# Mutating a helical minibinder against an Oceanospirillaceae lytic transglycosylase

The target, a lytic transglycosylase from Oceanospirillaceae or possibly one domain of it: MLHQTLFTVLITACLSVQADPLASTMADEYQTLINHEEYSRAAHLADQMTLMEPDSERARFYLLYACKKAGEPIPDGITLKWPTNESSAYYDQLAADFGLQTH

The starting minibinder, 92 residues long: MSKYRELLKELFKRNRKLALLIIAINLLDDRIRTARRRAAEAAADDEENEDEREEIRELKRAKKIVIKEFEKAINEADEETRELVREVLEED

The two are predicted to dock like this:
Amino acid sequence: MLHQTLFTVLITACLSVQADPLASTMADEYQTLINHEEYSRAAHLADQMTLMEPDSERARFYLLYACKKAGEPIPDGITLKWPTNESSAYYDQLAADFGLQTH
Amino acid sequence: MSKYRELLKELFKRNRKLALLIIAINLLDDRIRTARRRAAEAAADDEENEDEREEIRELKRAKKIVIKEFEKAINEADEETRELVREVLEED
Repeated sequence: MLHQTLFTVLITACLSVQADPLASTMADEYQTLINHEEYSRAAHLADQMTLMEPDSERARFYLLYACKKAGEPIPDGITLKWPTNESSAYYDQLAADFGLQTH
Repeated sequence: MSKYRELLKELFKRNRKLALLIIAINLLDDRIRTARRRAAEAAADDEENEDEREEIRELKRAKKIVIKEFEKAINEADEETRELVREVLEED
């Protein structure tokens, strides 16, 4: 059941040329990558999310969070409403406020 | 990452469909990698992993379908756009 539903959703999202279904699936994968501490890959995924949905605060935060956790620089040319030089605990708390599971 | 980001941003302007297809292929690759990791973890714990192996097969089928659509879209694009796609893929 889950595998057939996932396959249908992925095919529809991938072929629809619409950002919303694809972005939802990407957010699920982002959470999975964070759960496995694959922060550099999560940052790459979030970078794509910010390009797909330029006005999304969630995508911008996902990029900030993953870059900080990976110890990688945040890409130039992106506007962030959060400070970029705080402790890891600061970003973990913000992530929890966004509903991102970080443990 | 900033070079990739700038190239992909330009591709979104020129041909949104191609940009979304590249992102979709990357997502499918990530999902396949995740499913492979889960299958290996189950095997390492001496547990059955048929569900994970079936998921991998389904994701590979989906990837083939998306790649075929990507190839079709590239063939319909002008040469300037095809060159931009090449640059995006080189930086990815």

The site was mostly helical. Binder helix 1 lay against target H44, D47, Q48, L51 and M52. Helix 2 ran from a nonpolar patch around target C14, V17 and M26 to a more polar surface formed by target E29, H36, E38 and R41. Helix 3 covered target F7, I11 and L15.

All structures and outcomes here were computed, and none was measured.

## 1. R33F

R33F, in helix 2, was predicted to be advantageous relative to the starting design. The arginine had rested against target R41, putting like charges close together. Phenylalanine still touched R41 and also packed against target E38. The likely benefit was relief of repulsion, together with a flat, neutral surface for the aliphatic parts of both side chains.

Elsewhere, binder I23 reached target L22, binder N26 hydrogen-bonded to target Q48, and binder R37 bonded to the backbone of target H36. R33F was carried forward.

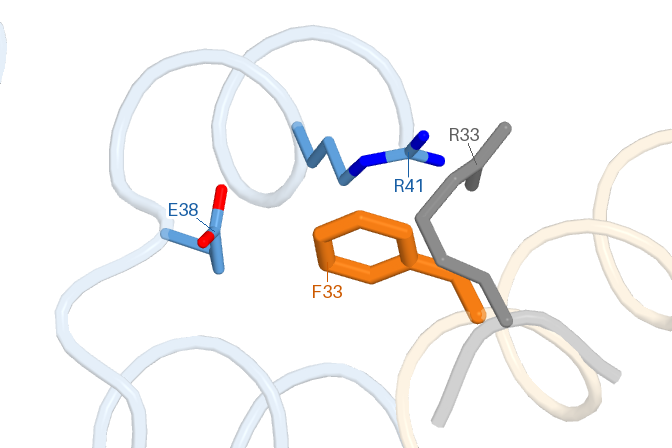
R33F beside target E38 and R41, with the old side chain in gray, the new one in orange and target residues in blue. Only one of the repeated predictions is pictured each time, with dashes for its possible hydrogen bonds; the text goes by what most predictions agree on, which may be fewer bonds.

## 2. R5Y

With R5Y in helix 1, predicted affinity decreased sharply from that of the best design so far. Binder R5 had made a salt bridge to target D47 and a hydrogen bond to target T50, while lying against target L51 and I78. Tyrosine still touched D47, L51 and I78 but made neither polar interaction. Packing alone apparently could not replace them, even with a new contact between binder M1 and target D47. Arginine stayed.

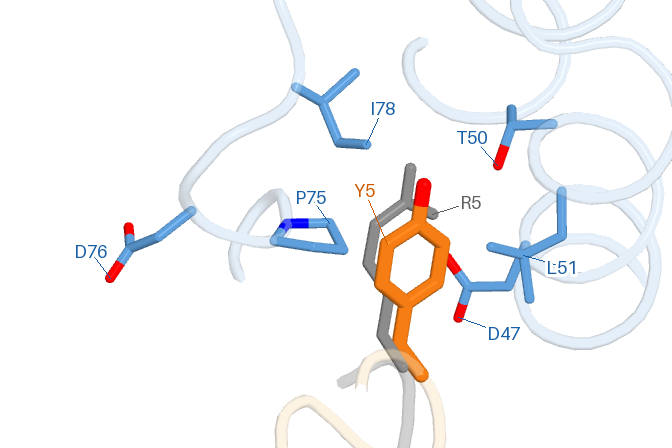
R5Y among target D47, T50, L51 and I78.

## 3. I65L

I65L, in helix 3, was predicted to be tolerated, with no clear change from the best design so far. Isoleucine had touched target F7 and I11, whereas leucine reached only I11. The contact with F7 therefore seemed to matter little at this position. The mutation was not kept.

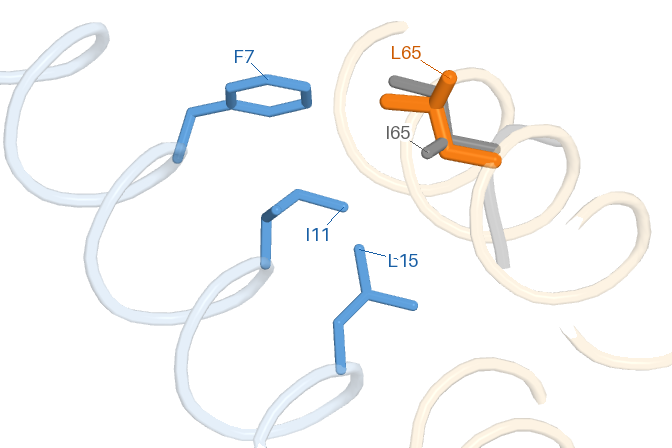
I65L near target F7, I11 and L15.

## 4. F33G/R37Y/A62M

The modelled interaction got much weaker with F33G/R37Y/A62M, and the design was dropped. In helix 2, glycine gave up the packing of binder F33 against target E38 and R41. Binder Y37 found no stable partner, where arginine had held target H36 and formed a salt bridge to target E38. In helix 3, binder M62 kept the alanine's contact with target F7 but lost target I11.

The bond from binder N26 to target Q48 also disappeared. Loosening of helix 2 was a plausible cause, although the three mutations could not be weighed separately.

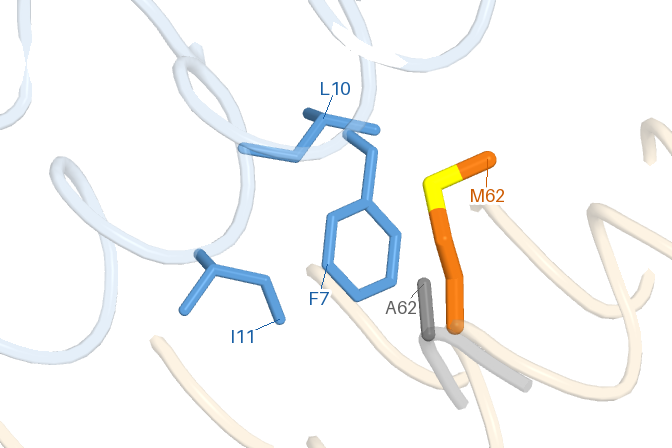
A62M with target F7, L10 and I11.

## 5. R5E/K9D/A24S

R5E/K9D/A24S was predicted to be severely damaging and was discarded. The binder could not be placed reliably, so only the old contacts offered clues. In helix 1, binder R5 had paired with target D47, and binder K9 had leaned on target L51. In helix 2, binder A24 had sat against target C14. Reversing two positive charges, one beside an aspartate, could have introduced repulsion, and serine may have suited the nonpolar patch less well than alanine.

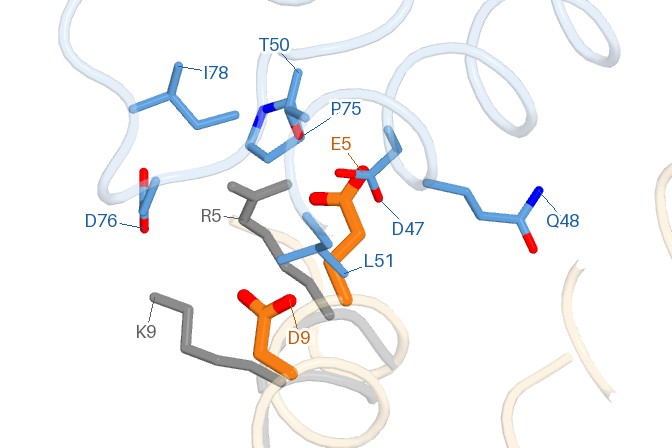
R5E and K9D, with the variant superimposed on the earlier design's pose, near target D47, Q48, T50 and L51.

## 6. L27Y/R37W/E55H

L27Y/R37W/E55H was predicted to destabilize the complex greatly. Midway along helix 2, binder Y27 retained the leucine's contacts with target T25, M26 and E29, added target L10 and L45, and hydrogen-bonded to T25. Binder W37, however, lost the arginine's hold on target H36 and E38. In helix 3, binder H55 only grazed target L6, where glutamate had rested on target H3.

The loss of R37 may have outweighed the new contacts, or the larger residue at 27 may itself have disturbed the fit. None of these mutations was retained.

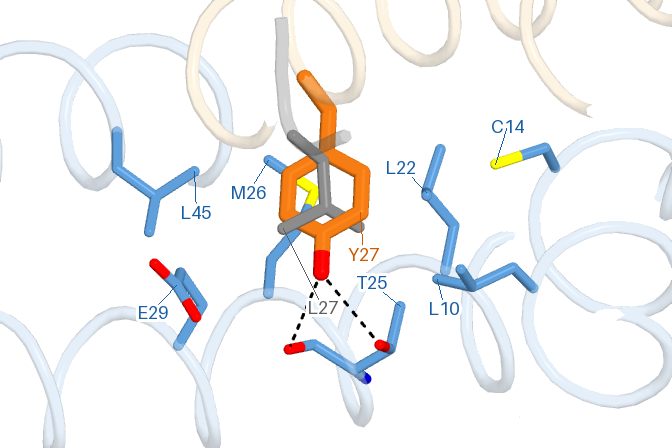
L27Y surrounded by target L10, T25, M26, E29 and L45.

## 7. L20I/L28I/I65L

Predicted affinity decreased with L20I/L28I/I65L, leaving the best design so far unchanged. In helix 2, binder I20 kept target V17 but lost target M52, while binder I28 touched target L10 as leucine had. Binder L65 again lost target F7.

Because I65L alone had been tolerated, suspicion fell on the helix 2 pair. Isoleucine branches closer to the backbone than leucine, and the altered shape may have shifted the helix. Consistent with that, binder I23 parted from target L22, and binder N26 lost its bond to target Q48.

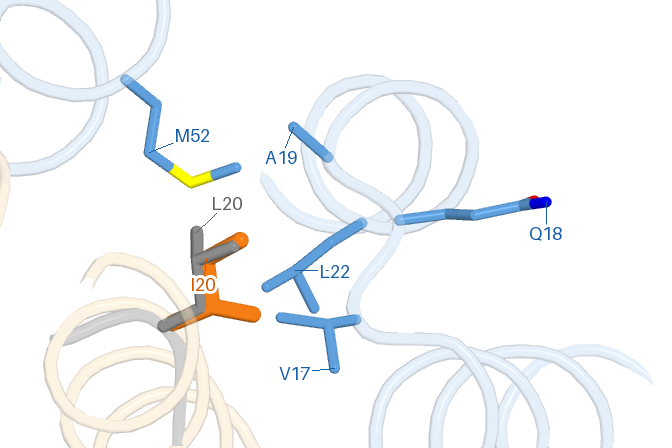
L20I near target V17, L22 and M52.

## 8. R31W

R31W, in helix 2, made the modelled interaction much weaker and was rejected. Tryptophan kept the arginine's contacts with target L10 and E29, reached target T25 and hydrogen-bonded to E29. Meanwhile, binder T34 lost target T32, and binder R61 lost target F7. These changes did not readily explain so large a decline. The bulky ring or the loss of positive charge near E29 may have contributed.

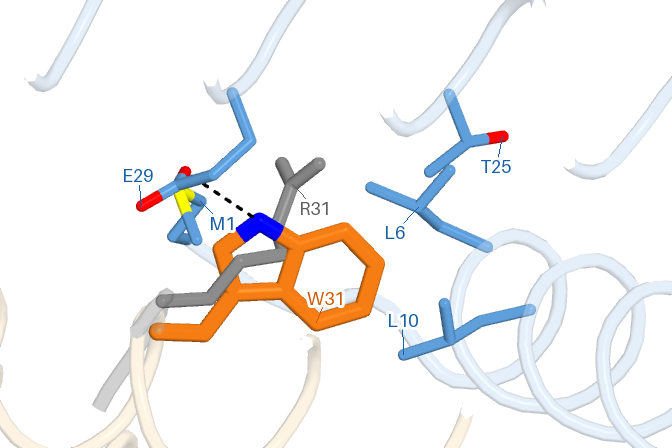
R31W beside target L10, T25 and E29.

## 9. R5T

R5T was predicted to be damaging, so arginine remained at this helix 1 position. Threonine hydrogen-bonded to target D47 and touched target L51, but lost the salt bridge, the bond to target T50 and the contact with target I78. Keeping a polar link to D47 may explain why it fared less badly than tyrosine. All three replacements of binder R5 were consistent with a preference for a long, positive side chain.

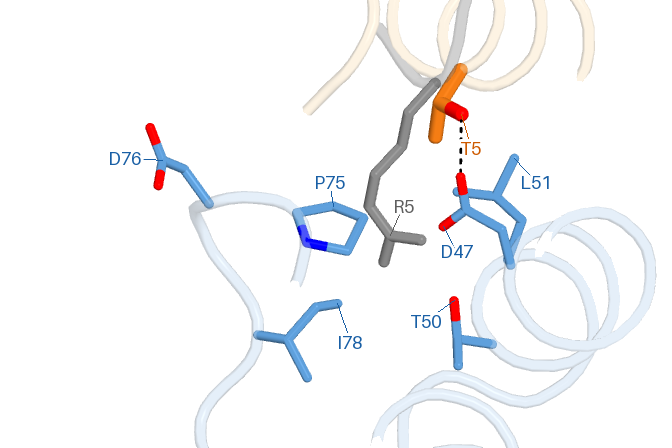
R5T with target D47, T50, L51 and I78.

## 10. Y4F/I23P/R31Q

Predicted affinity increased with Y4F/I23P/R31Q, which joined R33F in the best design so far. In helix 1, binder F4 stayed against target H44 and replaced the tyrosine's hydrogen bond to target Q48 with packing. In helix 2, binder P23 kept target M26, Q48 and M52 but lost L22, and binder Q31 kept target E29 but lost L10.

The clearest gains lay elsewhere. Binder R16 bonded to the backbone of target M52, binder N26 packed against target Q48, and binder E58 met target L2. Proline usually strains or bends a helix, and here it may have reseated helix 2, but no mutation could be credited individually. The result did suggest that position 31 could do without a positive charge, making bulk the likelier problem with tryptophan.

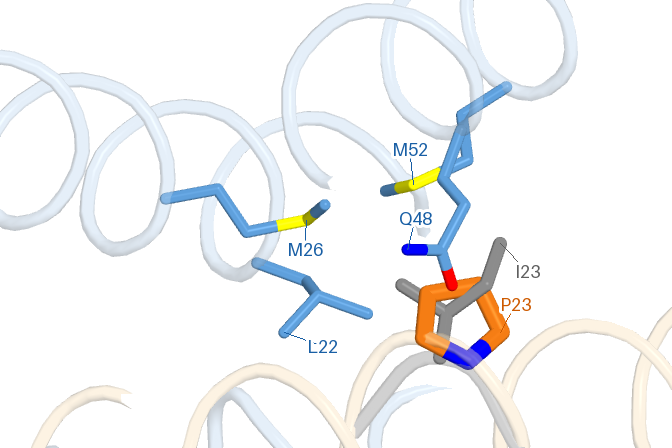
I23P among target L22, M26, Q48 and M52.

## 11. D30A/R38E/E58D

D30A/R38E/E58D left predicted affinity about level with the best design so far and was not adopted. In helix 2, binder A30 kept target E29 but lost target L33 and the aspartate's salt bridge to target R41. Binder E38 packed against and hydrogen-bonded to target H36, which arginine had only brushed. In helix 3, binder D58 exchanged contact with target L2 for a hydrogen bond to target H3, which binder E54 also engaged. Either the gains offset the losses, or all were small.

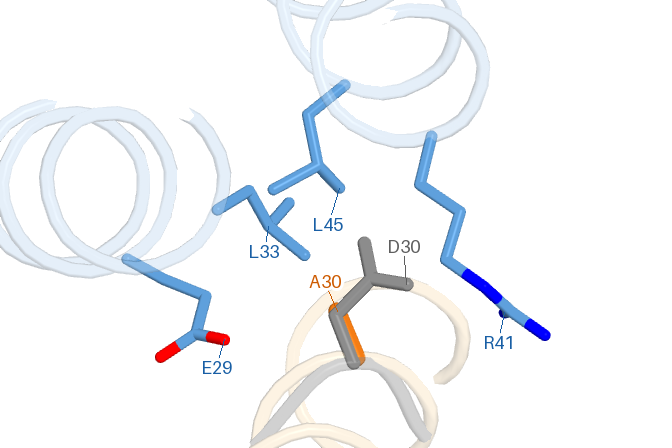
D30A near target E29, L33, R41 and L45.

## 12. D30A

On its own, D30A was predicted to be tolerated, with essentially no effect. The salt bridge to target R41 and the contact with target L33 vanished again, and binder L20 lost target V17. The aspartate had also lain against the negative target E29, so its attraction to R41 may have been offset by repulsion and the cost of shedding water. D30 stayed in the binder.

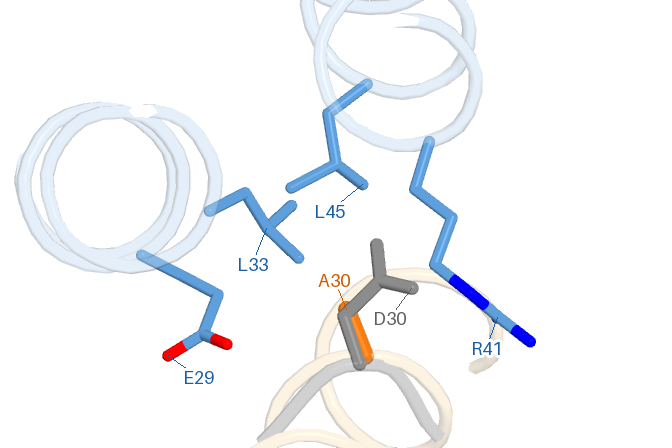
D30A with target E29, L33, R41 and L45.

## 13. A62Q

The modelled interaction was about as strong with A62Q, which was not carried forward. Like alanine, glutamine at this helix 3 position touched target F7 and I11, and binder V66 gained a contact with target C14. There seemed to be room for a longer side chain, perhaps with its methylenes on the nonpolar surface and its amide toward water.

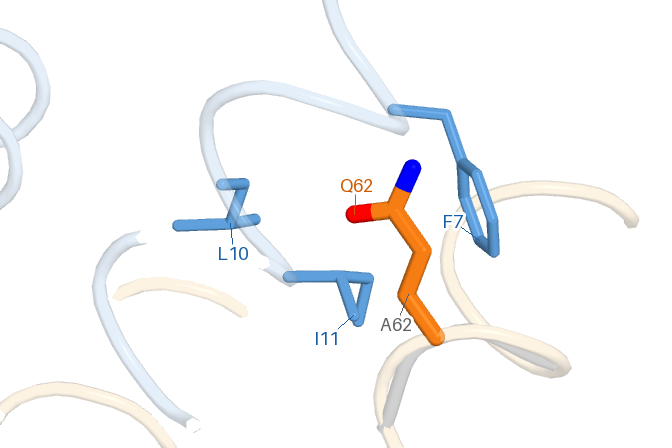
A62Q beside target F7, L10 and I11.

## 14. T34S/R37K/D51G

T34S/R37K/D51G was predicted neither to stabilize nor to destabilize the complex appreciably, and was set aside. Binder S34 preserved the threonine's hydrogen bond to target E29 but lost its packing against target T32, L33 and H36. Binder K37 reproduced the arginine's interactions, touching target H36, bonding to its backbone and pairing with target E38. In helix 3, glycine removed only a glancing contact between binder D51 and target M1. Conserving the polar interactions of helix 2 was apparently enough.

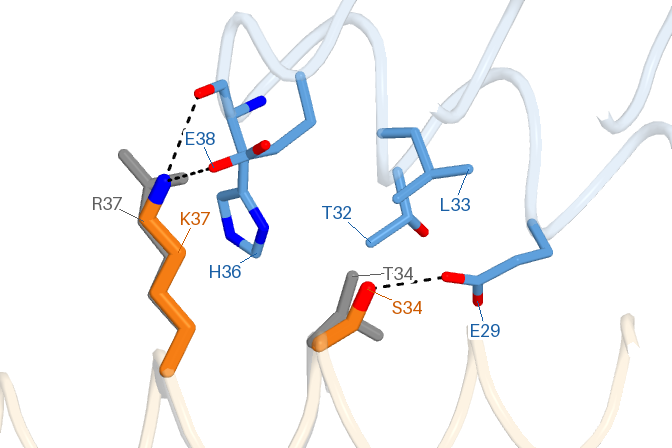
T34S and R37K alongside target E29, T32, L33, H36 and E38.

## 15. R38E

R38E alone left predicted affinity essentially unchanged and was not kept. Glutamate again turned a marginal contact with target H36 into packing and a hydrogen bond. This part of helix 2 was probably at the rim of the interface, where water competes for such bonds.

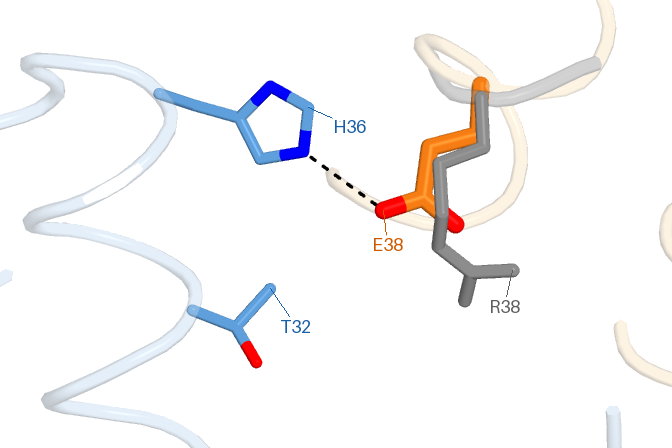
R38E near target T32 and H36.

## 16. F33P/R37A/D92N

F33P/R37A/D92N was predicted to be highly damaging and was discarded. Binder P33 and A37 made no lasting contacts, giving up the hold that F33 and R37 had on target H36, E38 and R41. Between them, binder T34 lost its hydrogen bond to target E29, and binder D30 now sat unfavorably close to that same negative residue. At the binder's C terminus, N92 kept the aspartate's bond to target H44.

The helix 2 mutations were thus the likelier cause, through missing side chains, distortion by proline or both.

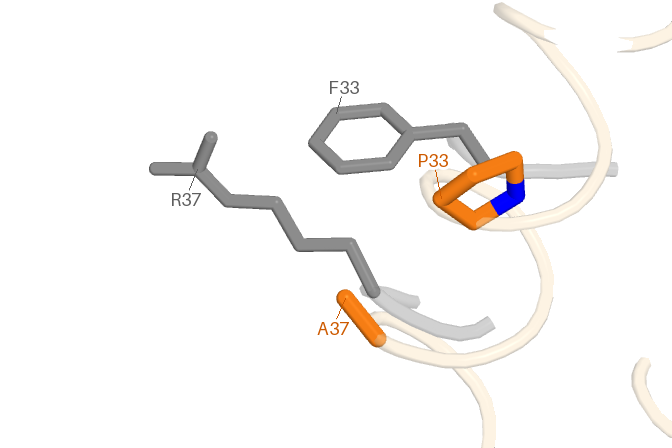
R37A and F33P, with the old binder superimposed on the new pose and no target residue near enough to be drawn.

## The best design and what the predictions favored

Design 10 was the best overall. It carried Y4F/I23P/R31Q/R33F, its interface was predicted with confidence, and its modelled interaction was much stronger than that of the starting design.

Its sequence: MSKFRELLKELFKRNRKLALLIPAINLLDDQIFTARRRAAEAAADDEENEDEREEIRELKRAKKIVIKEFEKAINEADEETRELVREVLEED

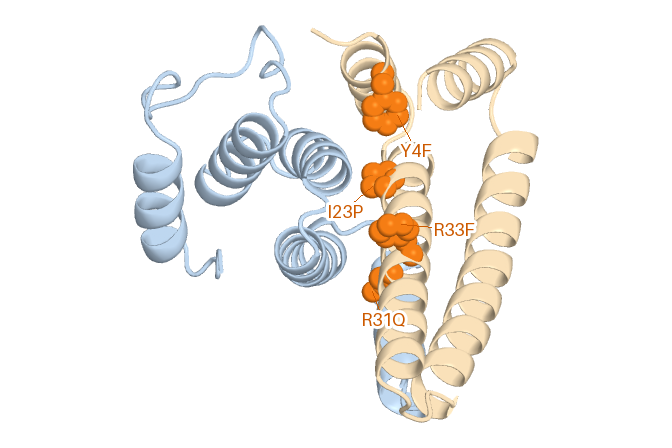
The whole final complex, with the target in pale blue, the binder in pale orange and side chains that differ from the start as orange spheres.

On binder helix 1, the predictions favored arginine at position 5, reaching target D47 and T50. Nearby, the nonpolar binder F4, L8 and F12 together covered target H44, Q48, L51 and M52, although positions 8 and 12 were never varied.

Helix 2 carried most of the interface. Binder L20, P23, A24, L27 and L28 supplied its nonpolar face, and the modestly sized Q31 lay against target E29. Phenylalanine at binder position 33, replacing a positive charge beside target R41, was the only predicted gain traced to a single mutation. Binder position 37 appeared to need arginine or lysine for target H36 and E38: every design lacking both fared much worse, though each had other mutations too. A small hydroxyl side chain at binder position 34 maintained the bond to target E29. Binder positions 30, 38, 62 and 65 each accepted a single substitution without clear predicted benefit.

The predictions argued against replacing binder R5, placing tryptophan at 31, changing both L20 and L28 to isoleucine, or stripping the side chains from 33 and 37. They favored matching charge and shape over simply adding contacts.